# Side-chain substitutions in a minibinder against ribosomal protein uS15

The binding site on small ribosomal subunit protein uS15 from Ehrlichia ruminantium posed a mixed chemical problem. Exposed hydrophobic side chains lay among arginines and lysines, so a binder had to cover nonpolar surface while accommodating charges that are costly to remove from water.

Target sequence: MSVTPERKSELISEYCLKKGDTGSSFVQCAILSERIRNLTEHLKIHKKDFHCRRGLMVLVCRRRNELQYIRRKYGNDRYLALVKQLGIRDVFH

Starting minibinder, 94 residues: GYSFSEVEEIIADQFIKVLVKNGYKEPEKRIDFVLEEVGKLPDGSTKFKLEIEFKEPIRESFKKELKEAKKKLVEKYGLEEILEEEIERVLENQ

Folding the sequences together gives this model.
């Protein structure tokens, strides 16, 4: 499931580290989280769409890698703040 | 309780973690699973049923890791009824 250009702009604005930041790990995690939510809503209806479920696993893996980088680079407190802002579970505990 | 989306993400994350830890690359190609909301538990939280198929033969080290991951899921998220019998069934059929 894709993210609309309008929604992507909202996510960039909300999660950027500085003005003009469109690709930081924070922005990437926000975009990935939106895509994951769209896929899980799709799978609630289309339970046996295994192509989509494999796509879900790819996106969760990518987000985990980005979160790992953020935790390493910016520390655990900043990581936990991002996780709370995204509304997701702490994936490293 | 957990929403359907939360449980989907938890299951995906745990399988990715265990698969990668056991040396499986491309974890998205290793599992087919179906999650269903099937009712409510006595405390009012949502009851889920999980069906899992592994696409690859299962090493003994991976079987042990799955049992450990299941314990953590049960303890942390209360998902006991979701995972145990379906995972063990798949492992025994390999």
């Amino acid at each position: 499931m894709s993210v609309t250009p309008e929604r992507k702009s909202e996510l960039i604005s909300e999660y950027c580290l500085k003005k003009g930041d469109t690709g930081s790990s924070f922005v990437q995690c926000a975009i990935l989280s939106e895509r994951i939510r769209n896929l899980t809503e799709h799978l609630k209806i289309h339970k046996k769409d295994f192509h989509c479920r494999r796509g879900l696993m790819v996106l969760v893996c990518r987000r985990r890698n980005e979160l790992q980088y953020i935790r390493r680079k910016y520390g655990n407190d900043r990581y936990l703040a991002l996780v709370k802002q995204l509304g997701i579970r702490d994936v490293f505990h | 309780g957990y929403s359907f989306s939360e449980v989907e993400e938890i299951i995906a994350d745990q399988f990715i973690k265990v698969l990668v830890k056991n040396g499986y690359k491309e974890p998205e190609k290793r599992i087919d699973f179906v999650l269903e909301e099937v009712g409510k538990l006595p405390d009012g939280s949502t009851k889920f049923k999980l069906e899992i198929e592994f696409k690859e033969p299962i090493r003994e080290s991976f079987k042990k890791e799955l049992k450990e991951a299941k314990k953590k899921l049960v303890e942390k998220y209360g998902l006991e009824e979701i995972l145990e019998e379906e995972i063990e069934r798949v492992l025994e059929n390999q």

All structures and binding outcomes described here were computed, and none was measured. Each step mutated the baseline, meaning the best design up to that point. Residues belong to the binder unless identified as the target's.

## 1. E9A

The E9A variant was predicted to lose affinity. In the first helix, E9 had rested against target I36 and formed a salt bridge with target R63. Alanine offers neither the reach nor the charge, a likely explanation, although the variant could not be placed reliably on the target.

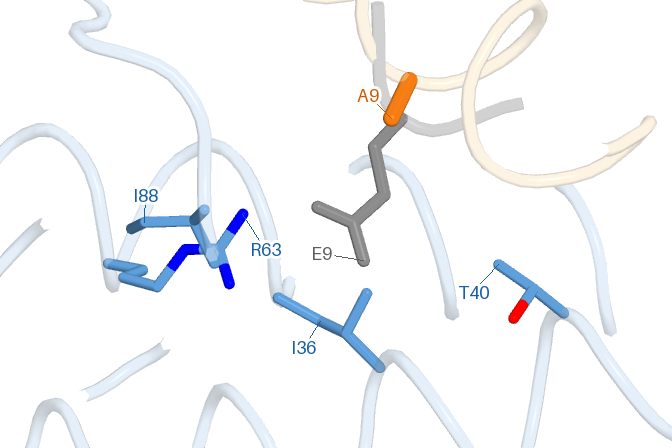
E9A overlaid on the baseline pose, with the old side chain in gray, the new one in orange and target I36, T40, R63 and I88 in blue. Only one of the repeated predictions is pictured each time, with dashes for its possible hydrogen bonds; the text goes by what most predictions agree on, which may be fewer bonds.

## 2. F33I

The F33I variant seemed, in the model, to bind less strongly than the baseline. F33, in the first strand, had made a backbone hydrogen bond to target R53 and lain against target R53 and M57. No dependable complex emerged, but a β-branched side chain may cover these long residues less well than a flat ring.

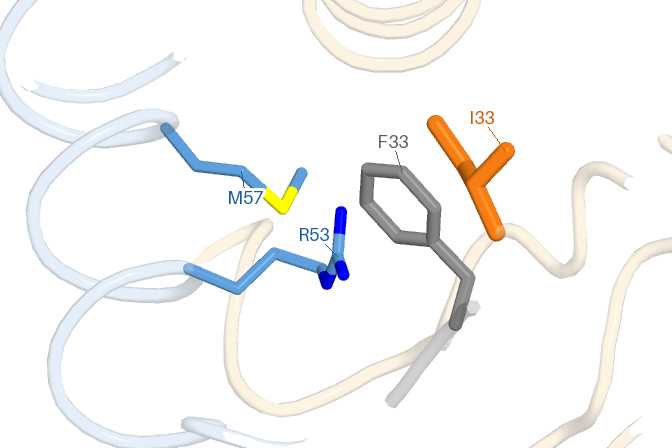
F33I overlaid on the baseline pose beside target R53 and M57.

## 3. E6I

For mutant E6I, computed binding was greatly diminished. E6, in the first helix, had paired with R89 in a target loop. The new binding geometry was uncertain, but isoleucine cannot form that salt bridge and presumably left the arginine less well compensated.

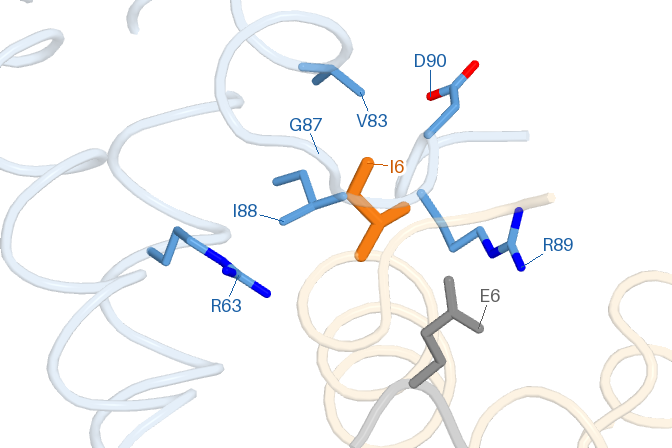
E6I overlaid on the baseline pose near target R63, I88, R89 and D90.

## 4. K17F/F33A/L35R

Compared with the baseline, the binder carrying K17F/F33A/L35R showed a large predicted loss of affinity, and its placement was unresolved. Helix residue K17 had only grazed target R64, as strand residue L35 had target K47 and R53. Removing the F33 ring and adding a cation near basic residues were both plausible costs, but their effects could not be separated.

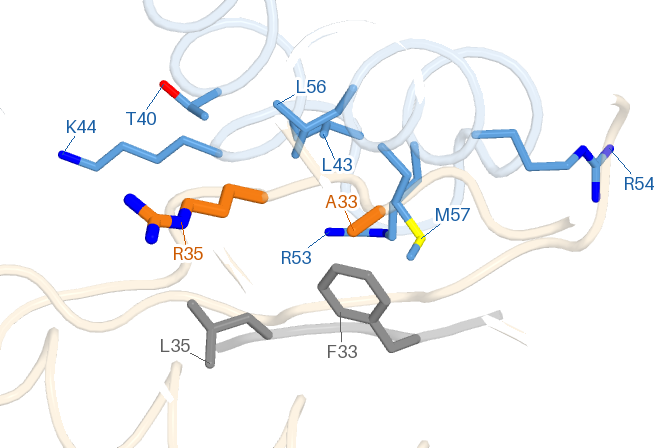
F33A and L35R overlaid on the baseline pose near target L43, K44, R53 and M57.

## 5. A12Y

With A12Y installed, the design was expected to be a far inferior binder. A12 had pointed its methyl group from the first helix toward target V60. Tyrosine probably exceeded the space between the helices, although no trustworthy structure was available to confirm a clash.

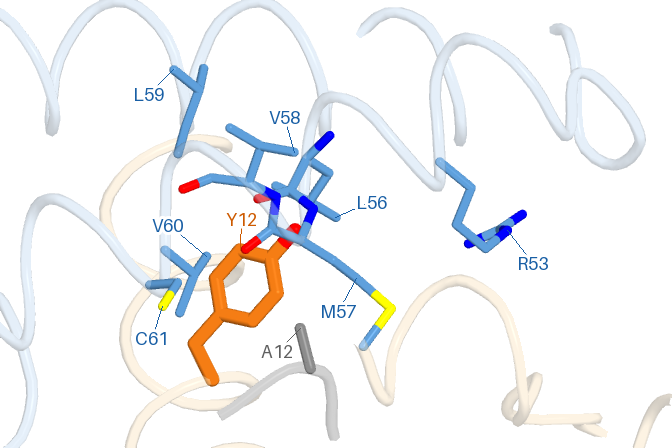
A12Y overlaid on the baseline pose near target L56, M57 and V60.

## 6. E28L

The E28L variant was predicted to lose affinity. Loop residue E28 had contacted target R54 and V58. Leucine might have suited the valine, but it removed a negative charge near the arginine. This explanation remained tentative because the bound arrangement was poorly defined.

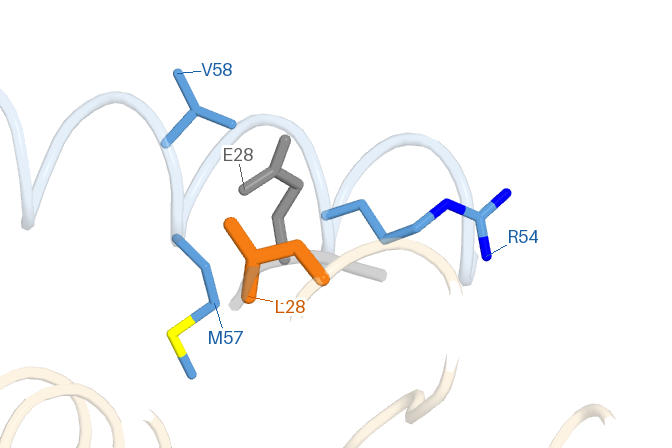
E28L with target R54, M57 and V58.

## 7. E8L/D13M/I16F

Modelling suggested that E8L/D13M/I16F bound less strongly than the baseline. Along the first helix, E8 had formed a salt bridge with target R53, D13 had paired with target R64, and I16 had covered target M57, V60 and C61. Lost charges or crowding at position 16 could have been responsible; the variant gave no reliable complex. The starting design remained the baseline.

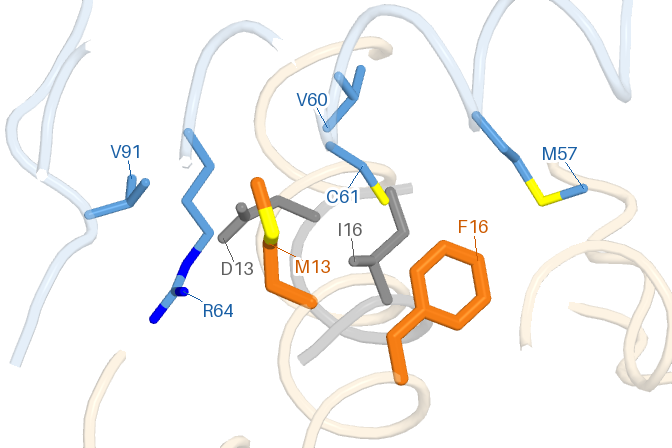
I16F and D13M with target M57, V60, C61, R64 and V91.

## 8. I16V

For mutant I16V, predicted binding was enhanced, and the variant became the baseline. Valine kept the contacts with target M57, V60 and C61. Elsewhere, E8 gained contact with target L43, A12 with target L56 and D13 with target V60, while Y2 lost contact with target R89. The smaller side chain may have let the helix settle more closely against the target.

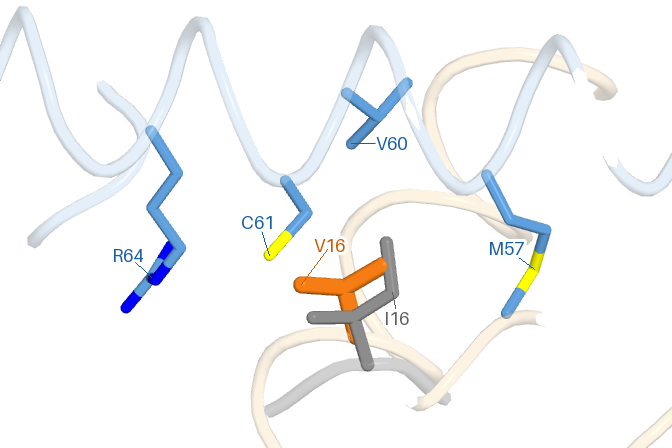
I16V with target M57, V60, C61 and R64.

## 9. F4M

Relative to the baseline, the binder carrying F4M showed a large loss of computed affinity. F4, near the start of the first helix, had lain against target L43 and K44. Methionine is also hydrophobic, so the ring's shape and rigidity probably mattered, although the variant's position on the target was uncertain.

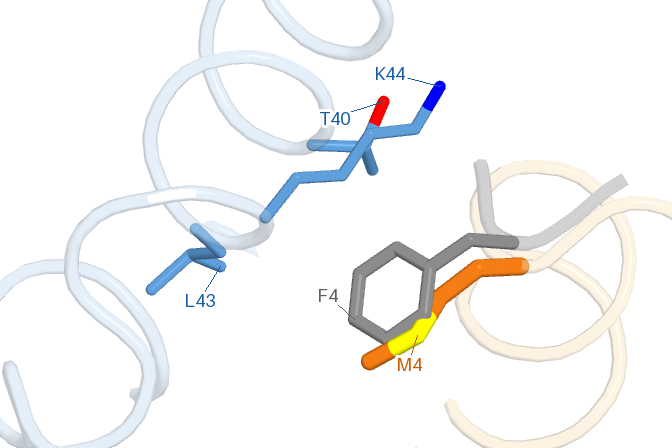
F4M with target T40, L43 and K44.

## 10. D13E

With D13E installed, the design was predicted to be a superior binder, and the mutation was carried forward. In the baseline, D13 had contacted target V60 and V91 and formed salt bridges with target R64 and R89. E13 kept the target V60 contact and paired with target R63 instead. The extra methylene may have allowed better ion-pair geometry, but the contacts alone did not explain the gain.

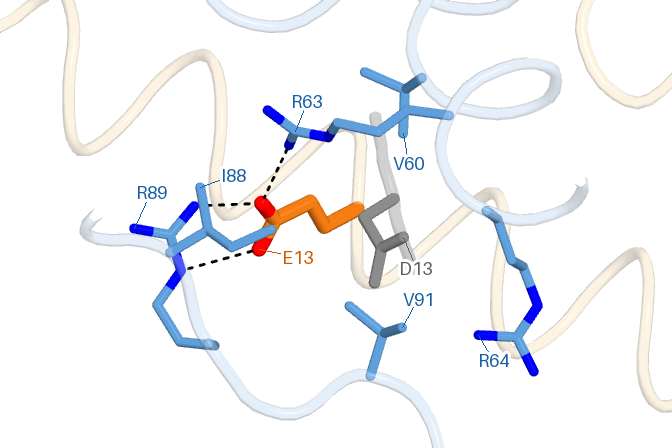
D13E with target V60, R63, R64, R89 and V91.

## 11. I31V

The I31V variant was expected to keep roughly the affinity of the baseline and was not adopted. Both isoleucine and valine at this strand position made only marginal contact with target M57, and F15 gained contact with the same methionine. The deleted methyl group apparently contributed little.

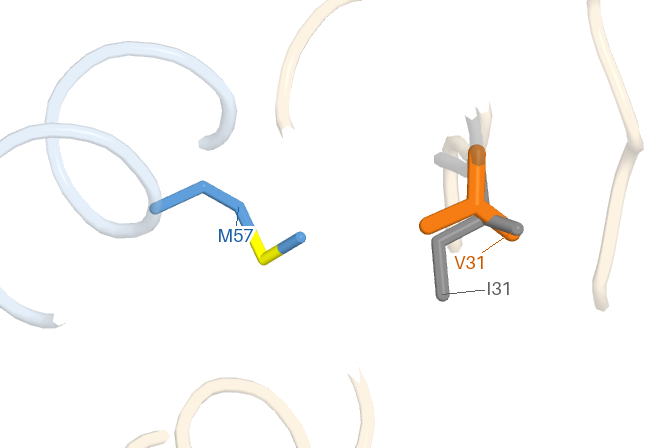
I31V with target M57.

## 12. F4Y/E8D/E28N

The F4Y/E8D/E28N variant appeared, by computation, to bind far less strongly than the baseline, and it had no well-defined placement. The mutations added a hydroxyl near target L43 and K44, shortened the acid that had reached target R53, and neutralized the loop residue beside target R54. Any of these chemically modest changes could have contributed.

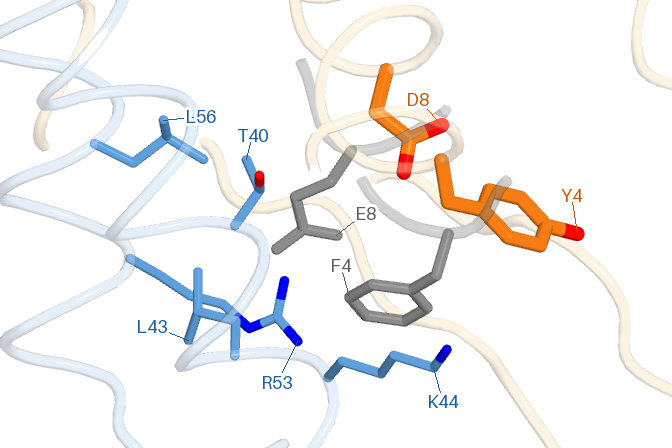
F4Y and E8D overlaid on the baseline pose near target T40, L43, K44, R53 and L56.

## 13. E8I/A12F/V34Q

For mutant E8I/A12F/V34Q, modelled binding was sharply diminished. E8 had paired with target R53, A12 had met target L56, and strand residue V34 had touched target F50. Crowding at position 12 would be consistent with step 5, but without a credible complex it could not be distinguished from the lost charge or the added polarity at position 34.

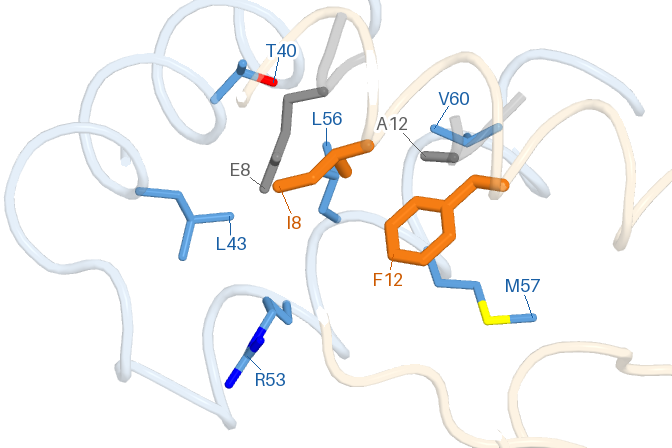
E8I and A12F with target T40, L43, R53, L56 and V60.

## 14. I10W/A12W/E13S

Compared with the baseline, the binder carrying I10W/A12W/E13S showed a large predicted drop in affinity. In the first helix, I10 had contacted target R89, A12 target L56, and E13 target V60 and R63. The tryptophans may have obstructed the approach of the helix, and serine could not retain the salt bridge. The resulting geometry was unresolved.

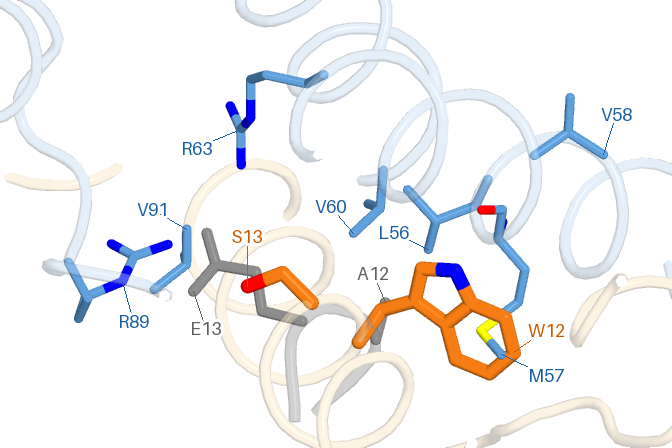
E13S and A12W overlaid on the baseline pose near target L56, M57, V60 and R63.

## 15. I10M/E28N/D32A

With I10M/E28N/D32A installed, the design was computed to be an inferior binder. M10 preserved the contact with target R89. N28 touched target M57 and V58 instead of R54 and V58, and strand residue 32 lost its salt bridge to target R54 without finding another partner. New interactions of V34 with target R53, E37 with target K44 and Y77 with target R89 did not compensate. Withdrawal of the acids around target R54 was a plausible cause.

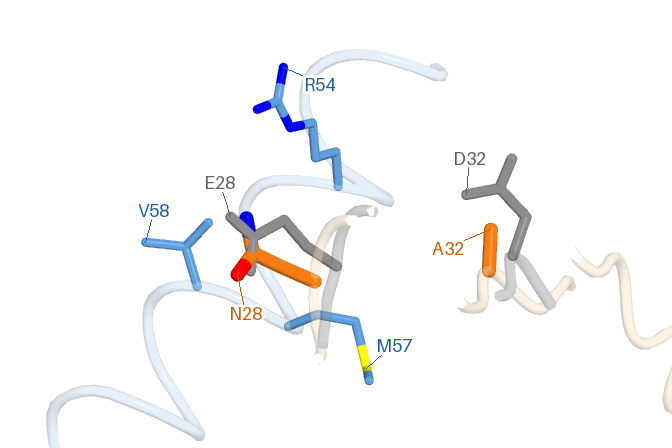
E28N and D32A with target R54, M57 and V58.

## 16. E9F/I10L/L35V

The E9F/I10L/L35V variant was predicted to lose much of its affinity and could not be positioned with confidence. Phenylalanine replaced the acid paired with target R63, while milder substitutions affected I10, beside target R89, and the peripheral L35. The result agreed with step 1 but did not isolate position 9.

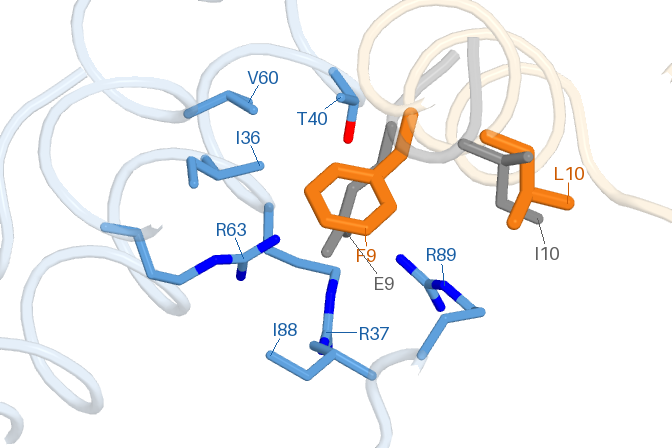
E9F and I10L overlaid on the baseline pose near target I36, T40, R63 and R89.

## 17. Q14I/K17E/K72E

In the model, Q14I/K17E/K72E seemed to bind more strongly than the baseline, and all three mutations were retained. Q14, in the first helix, and K72, in the second, had made no persistent target contact. I14 now lay against target R89, and both E17 and E72 formed salt bridges with it, while position 17 stayed in contact with target R64. Exchanging lysines for glutamates probably suited this basic region, although no single mutation could be credited.

Elsewhere, binder I87 and the binder's own R89 met target F50, and E88 made a backbone hydrogen bond to target K48. Contacts of E8 with target L56 and of I10 with target R89 were lost.

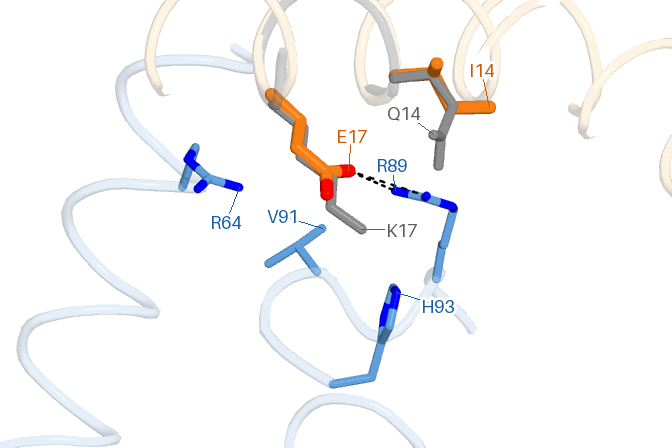
K17E and Q14I with target R64, R89, V91 and H93.

## 18. E9L/V20K/F33W

For mutant E9L/V20K/F33W, predicted binding was greatly diminished. The mutations removed the E9 salt bridge to target R63, placed a cation where helix residue V20 had skimmed target C61 and R64, and enlarged the ring facing target R53 and M57. Each was a possible liability, and no reliable structure distinguished among them.

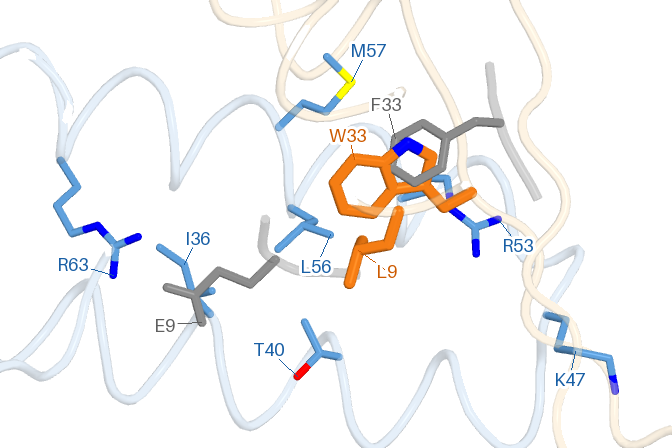
E9L and F33W overlaid on the baseline pose near target I36, R53, M57 and R63.

## Final design and interface preferences

The best design came from step 17 and carried D13E/Q14I/I16V/K17E/K72E. It was predicted to bind far better than the starting design, with a confidently modelled interface.

Final sequence: GYSFSEVEEIIAEIFVEVLVKNGYKEPEKRIDFVLEEVGKLPDGSTKFKLEIEFKEPIRESFKKELKEAKKELVEKYGLEEILEEEIERVLENQ

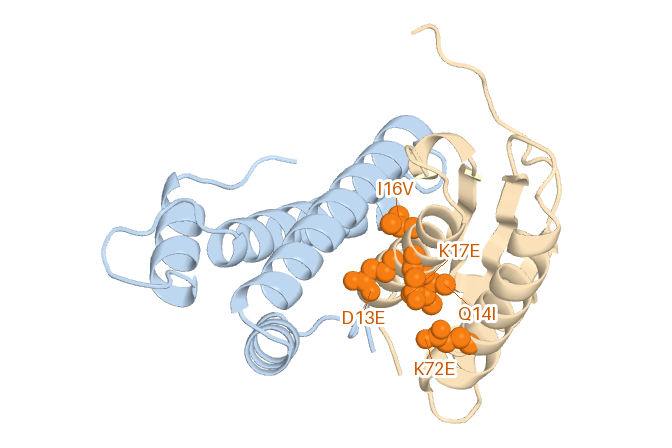
The final complex, with the target in pale blue, the binder in pale orange and the side chains that differ from the start as orange spheres.

The predictions favored a binder that met the target's arginines with acids. E8 paired with target R53, E9 and E13 with target R63, and E17 and E72 with target R89, while D32 and E28 lay by target R54. Single mutations supported glutamate at positions 6, 9, 13 and 28, although E6 was not among the final contacts. Evidence for the other acids came from modelled contacts and combined mutations.

The nonpolar surface was best matched by phenylalanine at position 4, against target L43 and K44, and at position 33, against target R53 and M57. Small side chains were preferred opposite target L56, M57, V60 and C61, namely alanine at position 12 and valine at position 16. Position 31 accepted either isoleucine or valine.

The predictions disfavored aromatic bulk at position 12, replacement of either phenylalanine, and neutralization of the interfacial acids, even when the substitute offered more hydrophobic surface.